# Side-chain substitutions in a minibinder against a LAGLIDADG protein

The target was a homing endonuclease LAGLIDADG domain-containing protein from Parvibaculum sp.

Target sequence: MASLLKTHGVEYDIEKIGTNYGVIRDDFVIVKDIWAYAAGFLDADGYITITKRLEPRAGFVATGGRGKIHCENLHKALGCGVLQTDLKIHKNSKRTQHRLQFYGADDLRKLLKGIQPHLHMKKAQANAVLQLLDLRGSKTNLVKSRRDELYRVVKWENWKDVPEERAKLLKEWKVEEHEVLAWGQRDNEVIRLVDDIHRIERMI

Starting binder: MSKDEKLKAIIEVLKSVDDVEAVRVAFTYLVDKYEIKSEGVDKAEDEGKLNILTSEELISFLEEYLEER

Predicted complex (target, then binder):
């Protein structure tokens, strides 16, 4: 967190420590808005998903030595998440993958509330996970149905550039596209409304 | 503020929301959080009608819950 106190609105080329607002040309990170930087990183090289067991996850993925530095600096600046390095060999790749992963409710909420206003590519997924995190998983069909809708929104959005996979999802789910879109509509208003409700709930 | 006073204040916030889909999602959150059970909600859920109810109808379920307490 100490690095955030030196931020300015200056973009730098990525070197060992590369960010839109946190690229350091000296010994300290200069970051105007760490959440805007993290949103850009997640939009480009991150993920937001919900497992079939309705477990939300998010993270940043980078490769090579510069990728490791990016993940480590972001971890220090955000103060949450878990660093992981995988050695993976694929037919076409022999590079180390570095991840900053978020899978606990508190870590996910902190990350997603911070980056959601700045996301462009994965905003719908972030909004859906935030809503899922507010549901305790009551046994009522109402709550179960809403959690499943949120899972489907995230999966739908993660396939947005693959029409064939989206068509398979609609067939599997036995729904039409407009129904899926409706499940995700007005996420910003819903999130603000729930925030207002939480504010009231915290009143003494 | 008591829990009932908080829920009453939340209901007033919901009344100011024009978007029925937002109200419906908030309603789902409140049903989950407050473990709201009523014959009307259960019947509407069993009939698959919760997704077509108006904001006023959803709010009335919350008001009935408060009245029965």
């Amino acid at each position: 967190m100490a690095s955030l106190l030196k931020t300015h609105g200056v973009e730098y080329d990525i070197e060992k420590i590369g960010t839109n607002y946190g690229v350091i040309r000296d010994d300290f990170v200069i970051v105007k808005d760490i959440w805007a930087y993290a949103a850009g990183f997640l939009d480009a090289d991150g993920y937001i998903t919900i497992t079939k067991r309705l477990e939300p996850r998010a993270g940043f993925v980078a490769t090579g030595g510069r990728g490791k530095i990016h993940c480590e600096n972001l971890h220090k600046a955000l103060g949450c998440g878990v660093l992981q390095t995988d050695l993976k060999i694929h037919k076409n790749s022999k590079r180390t993958q570095h991840r900053l992963q978020f899978y606990g409710a508190d870590d996910l909420r902190k990350l997603l509330k911070g980056i959601q206003p700045h996301l462009h590519m994965k905003k719908a997924q972030a909004n859906a996970v935030l809503q899922l995190l507010d549901l305790r998983g009551s046994k009522t069909n109402l709550v179960k149905s809403r959690r499943d809708e949120l899972y489907r929104v995230v999966k739908w959005e993660n396939w947005k550039d693959v029409p064939e996979e989206r068509a398979k999802l609609l067939k599997e789910w036995k729904v039409e596209e407009h129904e899926v879109l409706a499940w995700g509509q007005r996420d910003n208003e819903v999130i603000r409304l729930v925030d207002d409700i939480h504010r009231i709930e915290r009143m003494i | 503020m008591s829990k009932d006073e908080k829920l009453k204040a939340i209901i007033e916030v919901l009344k100011s929301v024009d978007d029925v889909e937002a109200v419906r999602v908030a309603f789902t959150y409140l049903v989950d959080k407050y473990e709201i059970k009523s014959e009307g909600v259960d019947k509407a859920e069993d009939e698959g009608k919760l997704n077509i109810l108006t904001s006023e109808e959803l709010i009335s379920f919350l008001e009935e819950y408060l009245e029965e307490r």

All structures and outcomes described here were predicted by computation, and none was measured in an experiment.

## Helix 2 and its neighbours

Round 1 combined Asp19Glu and Thr28Tyr. Binder Asp19, in a loop, lay near the like-charged target Glu189, while Thr28 in helix 2 rested against target Leu142, Val143 and Arg146. The variant scored far below the starting design and had no reliable pose. Tyrosine may have been too bulky, but the two substitutions were not tested separately.

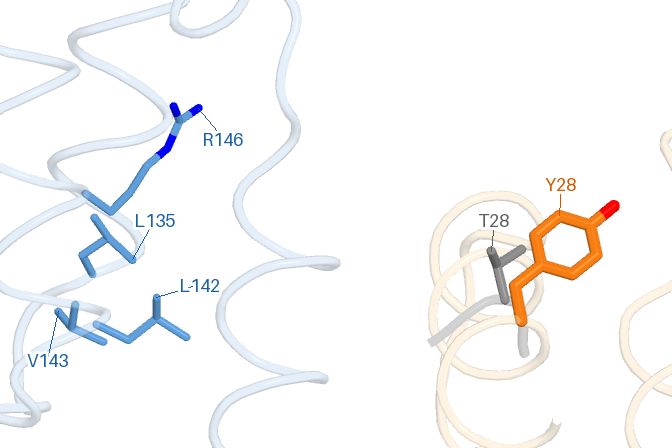
Thr28Tyr, with the old side chain in gray, the new one in orange, and target Leu135, Leu142, Val143 and Arg146 in blue. In every panel, a dashed line is a polar contact in that particular model; the discussion ignores those that don't recur across predictions.

Round 2 made Glu45Ser in helix 3, where the glutamate touched target Asn141 and Leu142 and hydrogen-bonded to their backbone. Predicted binding was essentially unchanged, and Glu45 stayed. Serine only grazed these residues, suggesting that the glutamate's hydrogen bonds brought little net benefit.

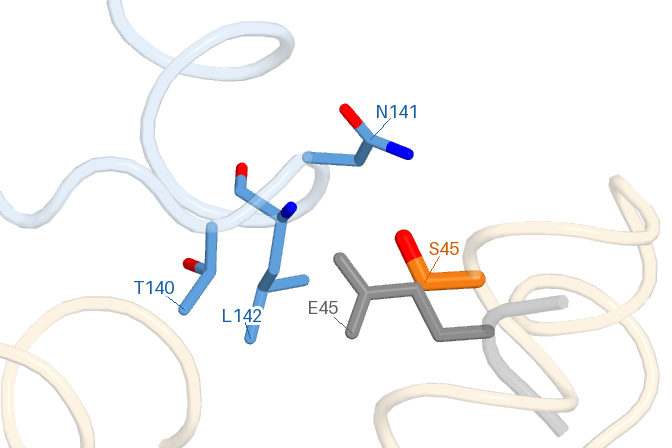
Glu45Ser beside target Thr140, Asn141 and Leu142.

Round 3 paired Asp19His with Ala22Ile in helix 2. Both original residues lay by target Glu189, the alanine in direct contact. The pair was predicted to bind far worse and could not be placed with confidence. Removing a charge repulsion was evidently not enough, though which substitution did the harm was unclear.

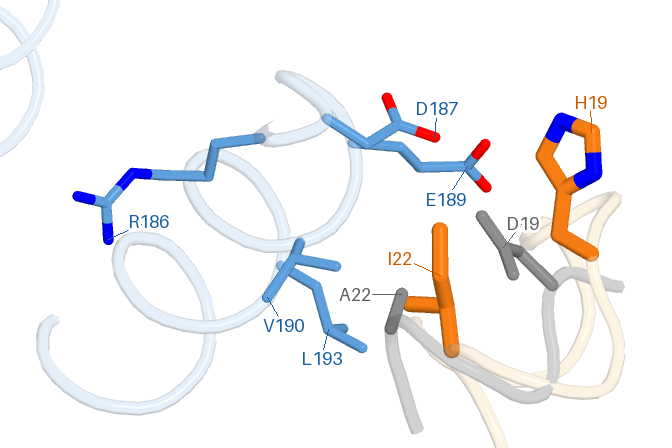
Ala22Ile and Asp19His near target Arg186, Glu189, Val190 and Leu193.

## Helix 1 and the target's C terminus

Round 4 tested Lys6Asn in helix 1. The lysine lay along target Ile200 and Glu201 and hydrogen-bonded to the backbone of Glu201 and Met203. The result was a large predicted loss. Asparagine touched only Glu201, and binder Met1 lost its contact with target Met203 and its backbone hydrogen bond to Ile204, although it now leaned on that residue. Lysine's reach probably helped hold the two chain ends together.

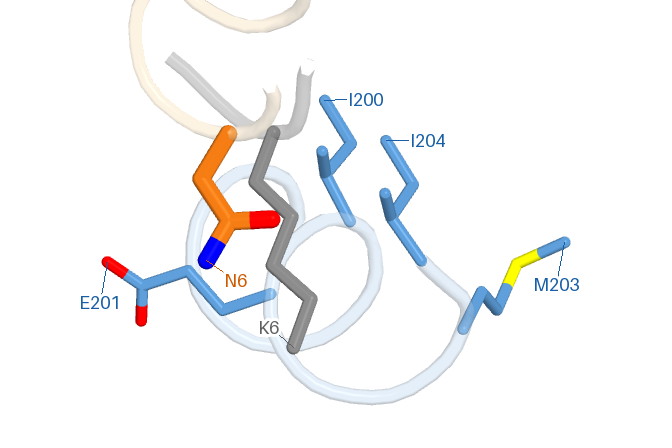
Lys6Asn with target Ile200, Glu201, Met203 and Ile204.

## Along the face of helix 2

In round 5, Thr28Leu replaced the threonine that sat against target Leu142, Val143 and Arg146. It underperformed badly in silico, and no dependable pose emerged. Leucine branches one carbon farther from the backbone than threonine does, so its shape may have fitted poorly despite the largely nonpolar surroundings.

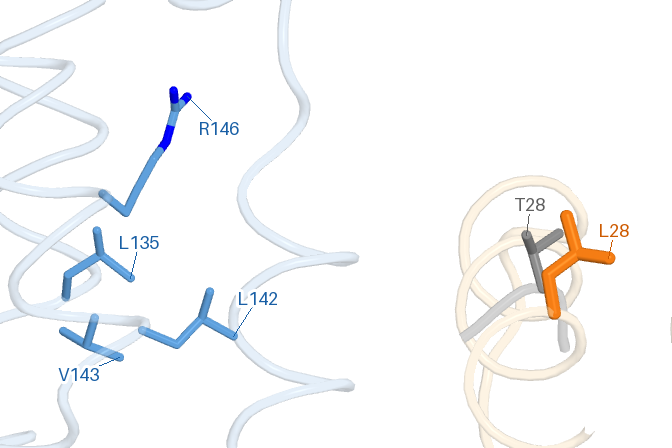
Thr28Leu among target Leu135, Leu142, Val143 and Arg146.

Round 6 joined Tyr29Val to Glu45Lys. Binder Tyr29 contacted target Asp134, Ile197 and Glu201 and hydrogen-bonded to His198 and Glu201, while binder Glu45 held the backbone of target Asn141 and Leu142. The combination was expected to hurt greatly, and its placement was uncertain. Valine lacks tyrosine's reach and hydroxyl, a plausible cause, but the charge reversal could also have contributed.

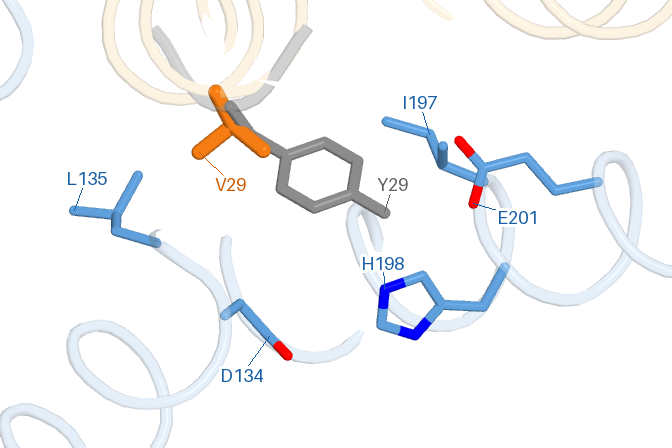
Tyr29Val, laid onto the earlier design's pose, with target Asp134, Ile197, His198 and Glu201.

Round 7 introduced Val25Gln where the valine met target Arg146 and Val190. The variant scored far below the starting design, still the best design so far. The binder shifted, with Gln25 touching target Leu142 and hydrogen-bonding to Glu149. Binder Ala26 left target Leu193, binder Phe27 and Thr28 left Leu142, and binder Asp18 approached the like-charged target Glu189. The new hydrogen bond apparently could not repay the lost nonpolar packing.

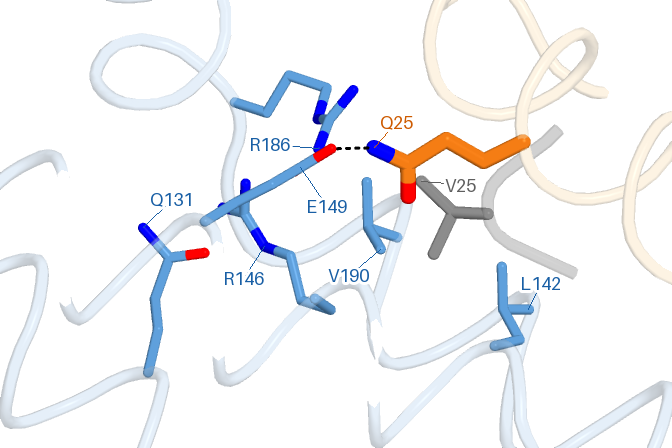
Val25Gln with target Leu142, Arg146, Glu149 and Val190.

Round 8 made Phe27Glu and Lys33Thr in helix 2. The phenylalanine lay against target Leu142, and the lysine only brushed target Glu201. A large predicted loss followed, with no trustworthy pose. A carboxylate beside a leucine may have been costly, but neither substitution could be blamed alone.

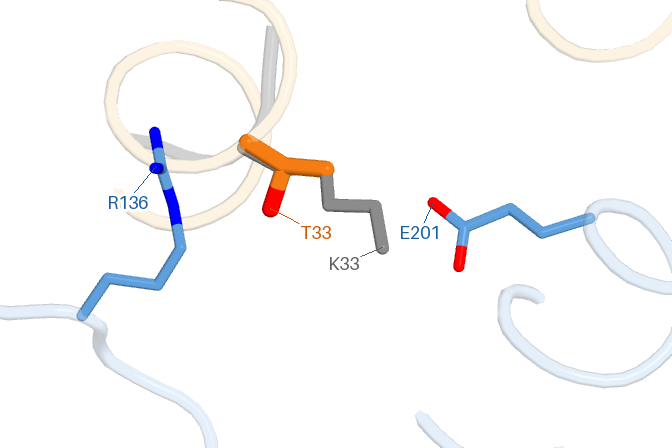
Lys33Thr, laid onto the earlier design's pose, with target Arg136 and Glu201.

## Where helices 2 and 3 meet the target

Round 9 tried Glu45His, again replacing the glutamate bonded to the backbone of target Asn141 and Leu142. This variant was predicted to bind better and became the best design so far. Histidine kept contact with both residues and hydrogen-bonded to target Ser145, while binder Asp32 exchanged packing against target Ser138 for a further hydrogen bond to it. The imidazole probably suited this spot by offering both a flat surface and a polar nitrogen.

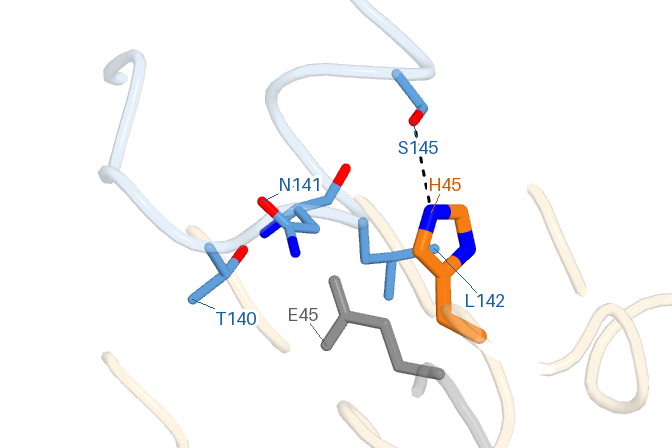
Glu45His with target Thr140, Asn141, Leu142 and Ser145.

Round 10 added Ala22Trp to the His45 design, in which the alanine made only glancing contact with target Arg186, Val190 and Leu193. The variant fell far below that design in silico and yielded no credible pose. The indole was probably too large for the space.

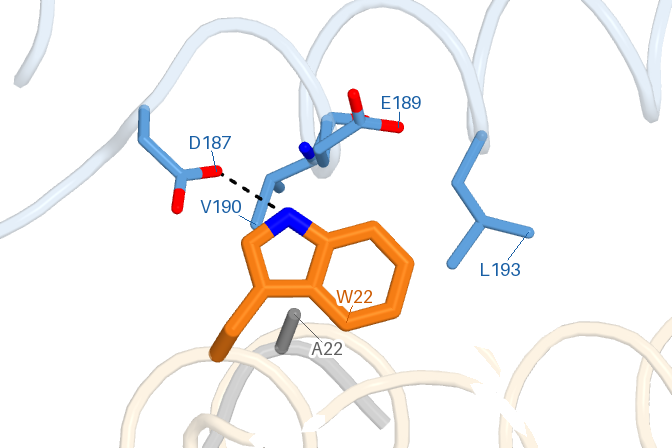
Ala22Trp near target Asp187, Glu189, Val190 and Leu193.

Round 11 made Thr28Ile at the contact with target Leu142, Val143 and Arg146. It brought a predicted gain and was carried forward with His45. Isoleucine touched Leu142 and Arg146, while binder Phe27 and Val31 lost their packing against target Leu142, and binder Glu35 lost a salt bridge to target Arg136. These contacts did not explain the gain. Possibly isoleucine added nonpolar surface while keeping threonine's β-branched shape, which leucine and tyrosine lack.

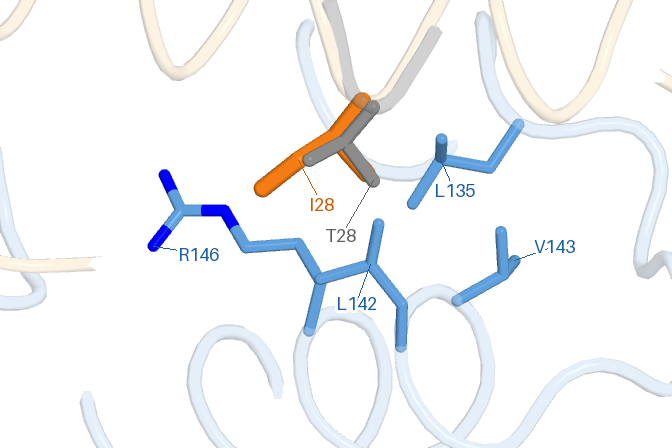
Thr28Ile among target Leu135, Leu142, Val143 and Arg146.

Round 12 tested Phe27Leu, where the ring now only skimmed target Leu142. The variant scored about level with the best design so far and was not kept. Leucine made no lasting contact. Binder Val31 replaced Leu50 against target Leu142, binder Glu21 reached target Ala182, and binder Tyr34 hydrogen-bonded to target Glu201. The ring thus seemed dispensable in this design.

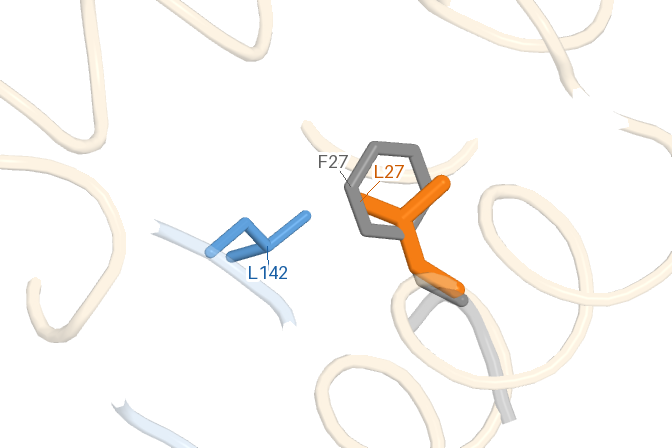
Phe27Leu beside target Leu142.

In round 13, His45Thr removed the ring that touched target Asn141 and Leu142 and bonded to Ser145. Predicted binding was worse, so His45 remained. Threonine kept the packing, and binder Val31 gained contact with target Leu142, but the bond to Ser145 was gone, supporting the idea that it mattered.

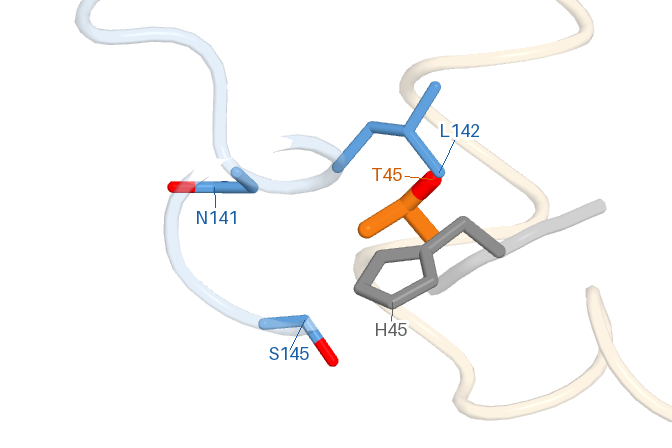
His45Thr with target Asn141, Leu142 and Ser145.

Round 14 made Ile28Ala, shortening the side chain that lay against target Leu142 and Arg146. The substitution was expected to hurt severely. Alanine had no persistent contact, binder Tyr29 lost target Asp134, and binder Asp32 lost its packing and backbone hydrogen bond with target Arg136. Ile28 therefore appeared to help seat neighbouring residues of helix 2.

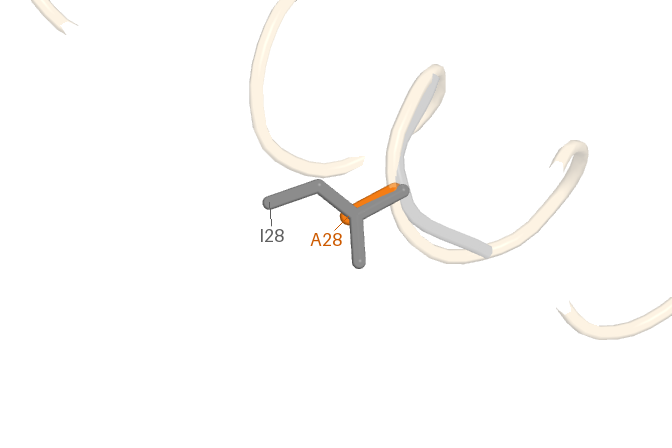
Ile28Ala, with the old binder laid onto the new pose and no target residue close enough to be drawn.

Round 15 combined Ala22Leu with the loop substitution Leu50Phe. The alanine touched target Val190, and Leu50 touched target Leu142. The pair outperformed the best design so far in silico, and both were kept. Binder Leu22 reached target Arg186, Glu189 and Val190, while Phe50 stayed on target Leu142. Binder Asp19 traded its unfavorable approach to target Glu189 for a salt bridge with Arg186, and binder Phe27 and Ile28 settled against target Leu142 and Val143, respectively. Leu22 may have filled space that alanine left open, but neither substitution's share was isolated.

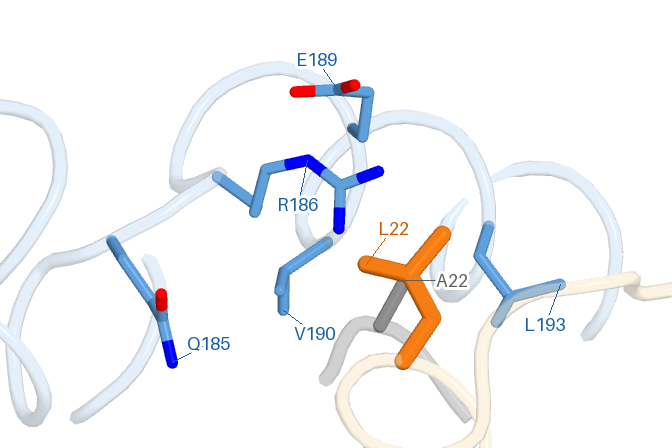
Ala22Leu with target Arg186, Glu189, Val190 and Leu193.

## The whole interface

The best design overall carried Ala22Leu, Thr28Ile, Glu45His and Leu50Phe. It was predicted to bind far better than the starting design, with a confidently modelled interface.

Final binder: MSKDEKLKAIIEVLKSVDDVELVRVAFIYLVDKYEIKSEGVDKAHDEGKFNILTSEELISFLEEYLEER

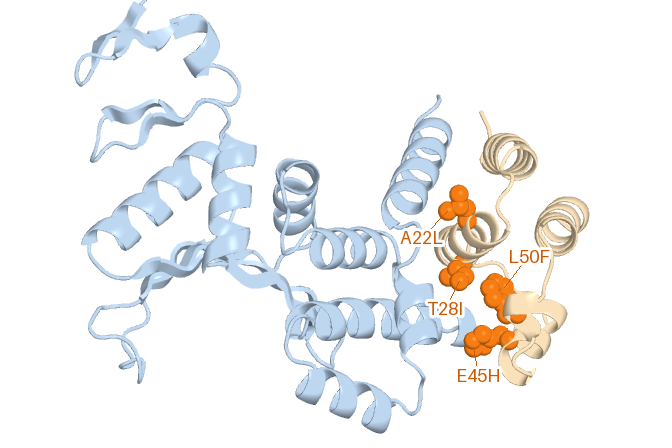
The final complex, with the target in pale blue, the binder in pale orange and the side chains that differ from the start as orange spheres.

The predictions favored an interface built around binder helix 2. Position 28 did best with isoleucine against target Leu142, Val143 and Arg146, whereas leucine and alanine brought large losses. Position 25 preferred nonpolar valine to glutamine. Binder Tyr29 and Asp32 supplied packing and hydrogen bonds, although neither was varied alone.

On the flanks, the predictions favored a long lysine at position 6, reaching the target's C-terminal backbone, and a histidine at 45, reaching target Ser145. Leucine at 22 and phenylalanine at 50 were favored as a pair, and position 27 accepted phenylalanine or leucine. The predictions argued against shortening Lys6, crowding position 22 with tryptophan, and giving up the nonpolar packing of helix 2 for a new hydrogen bond.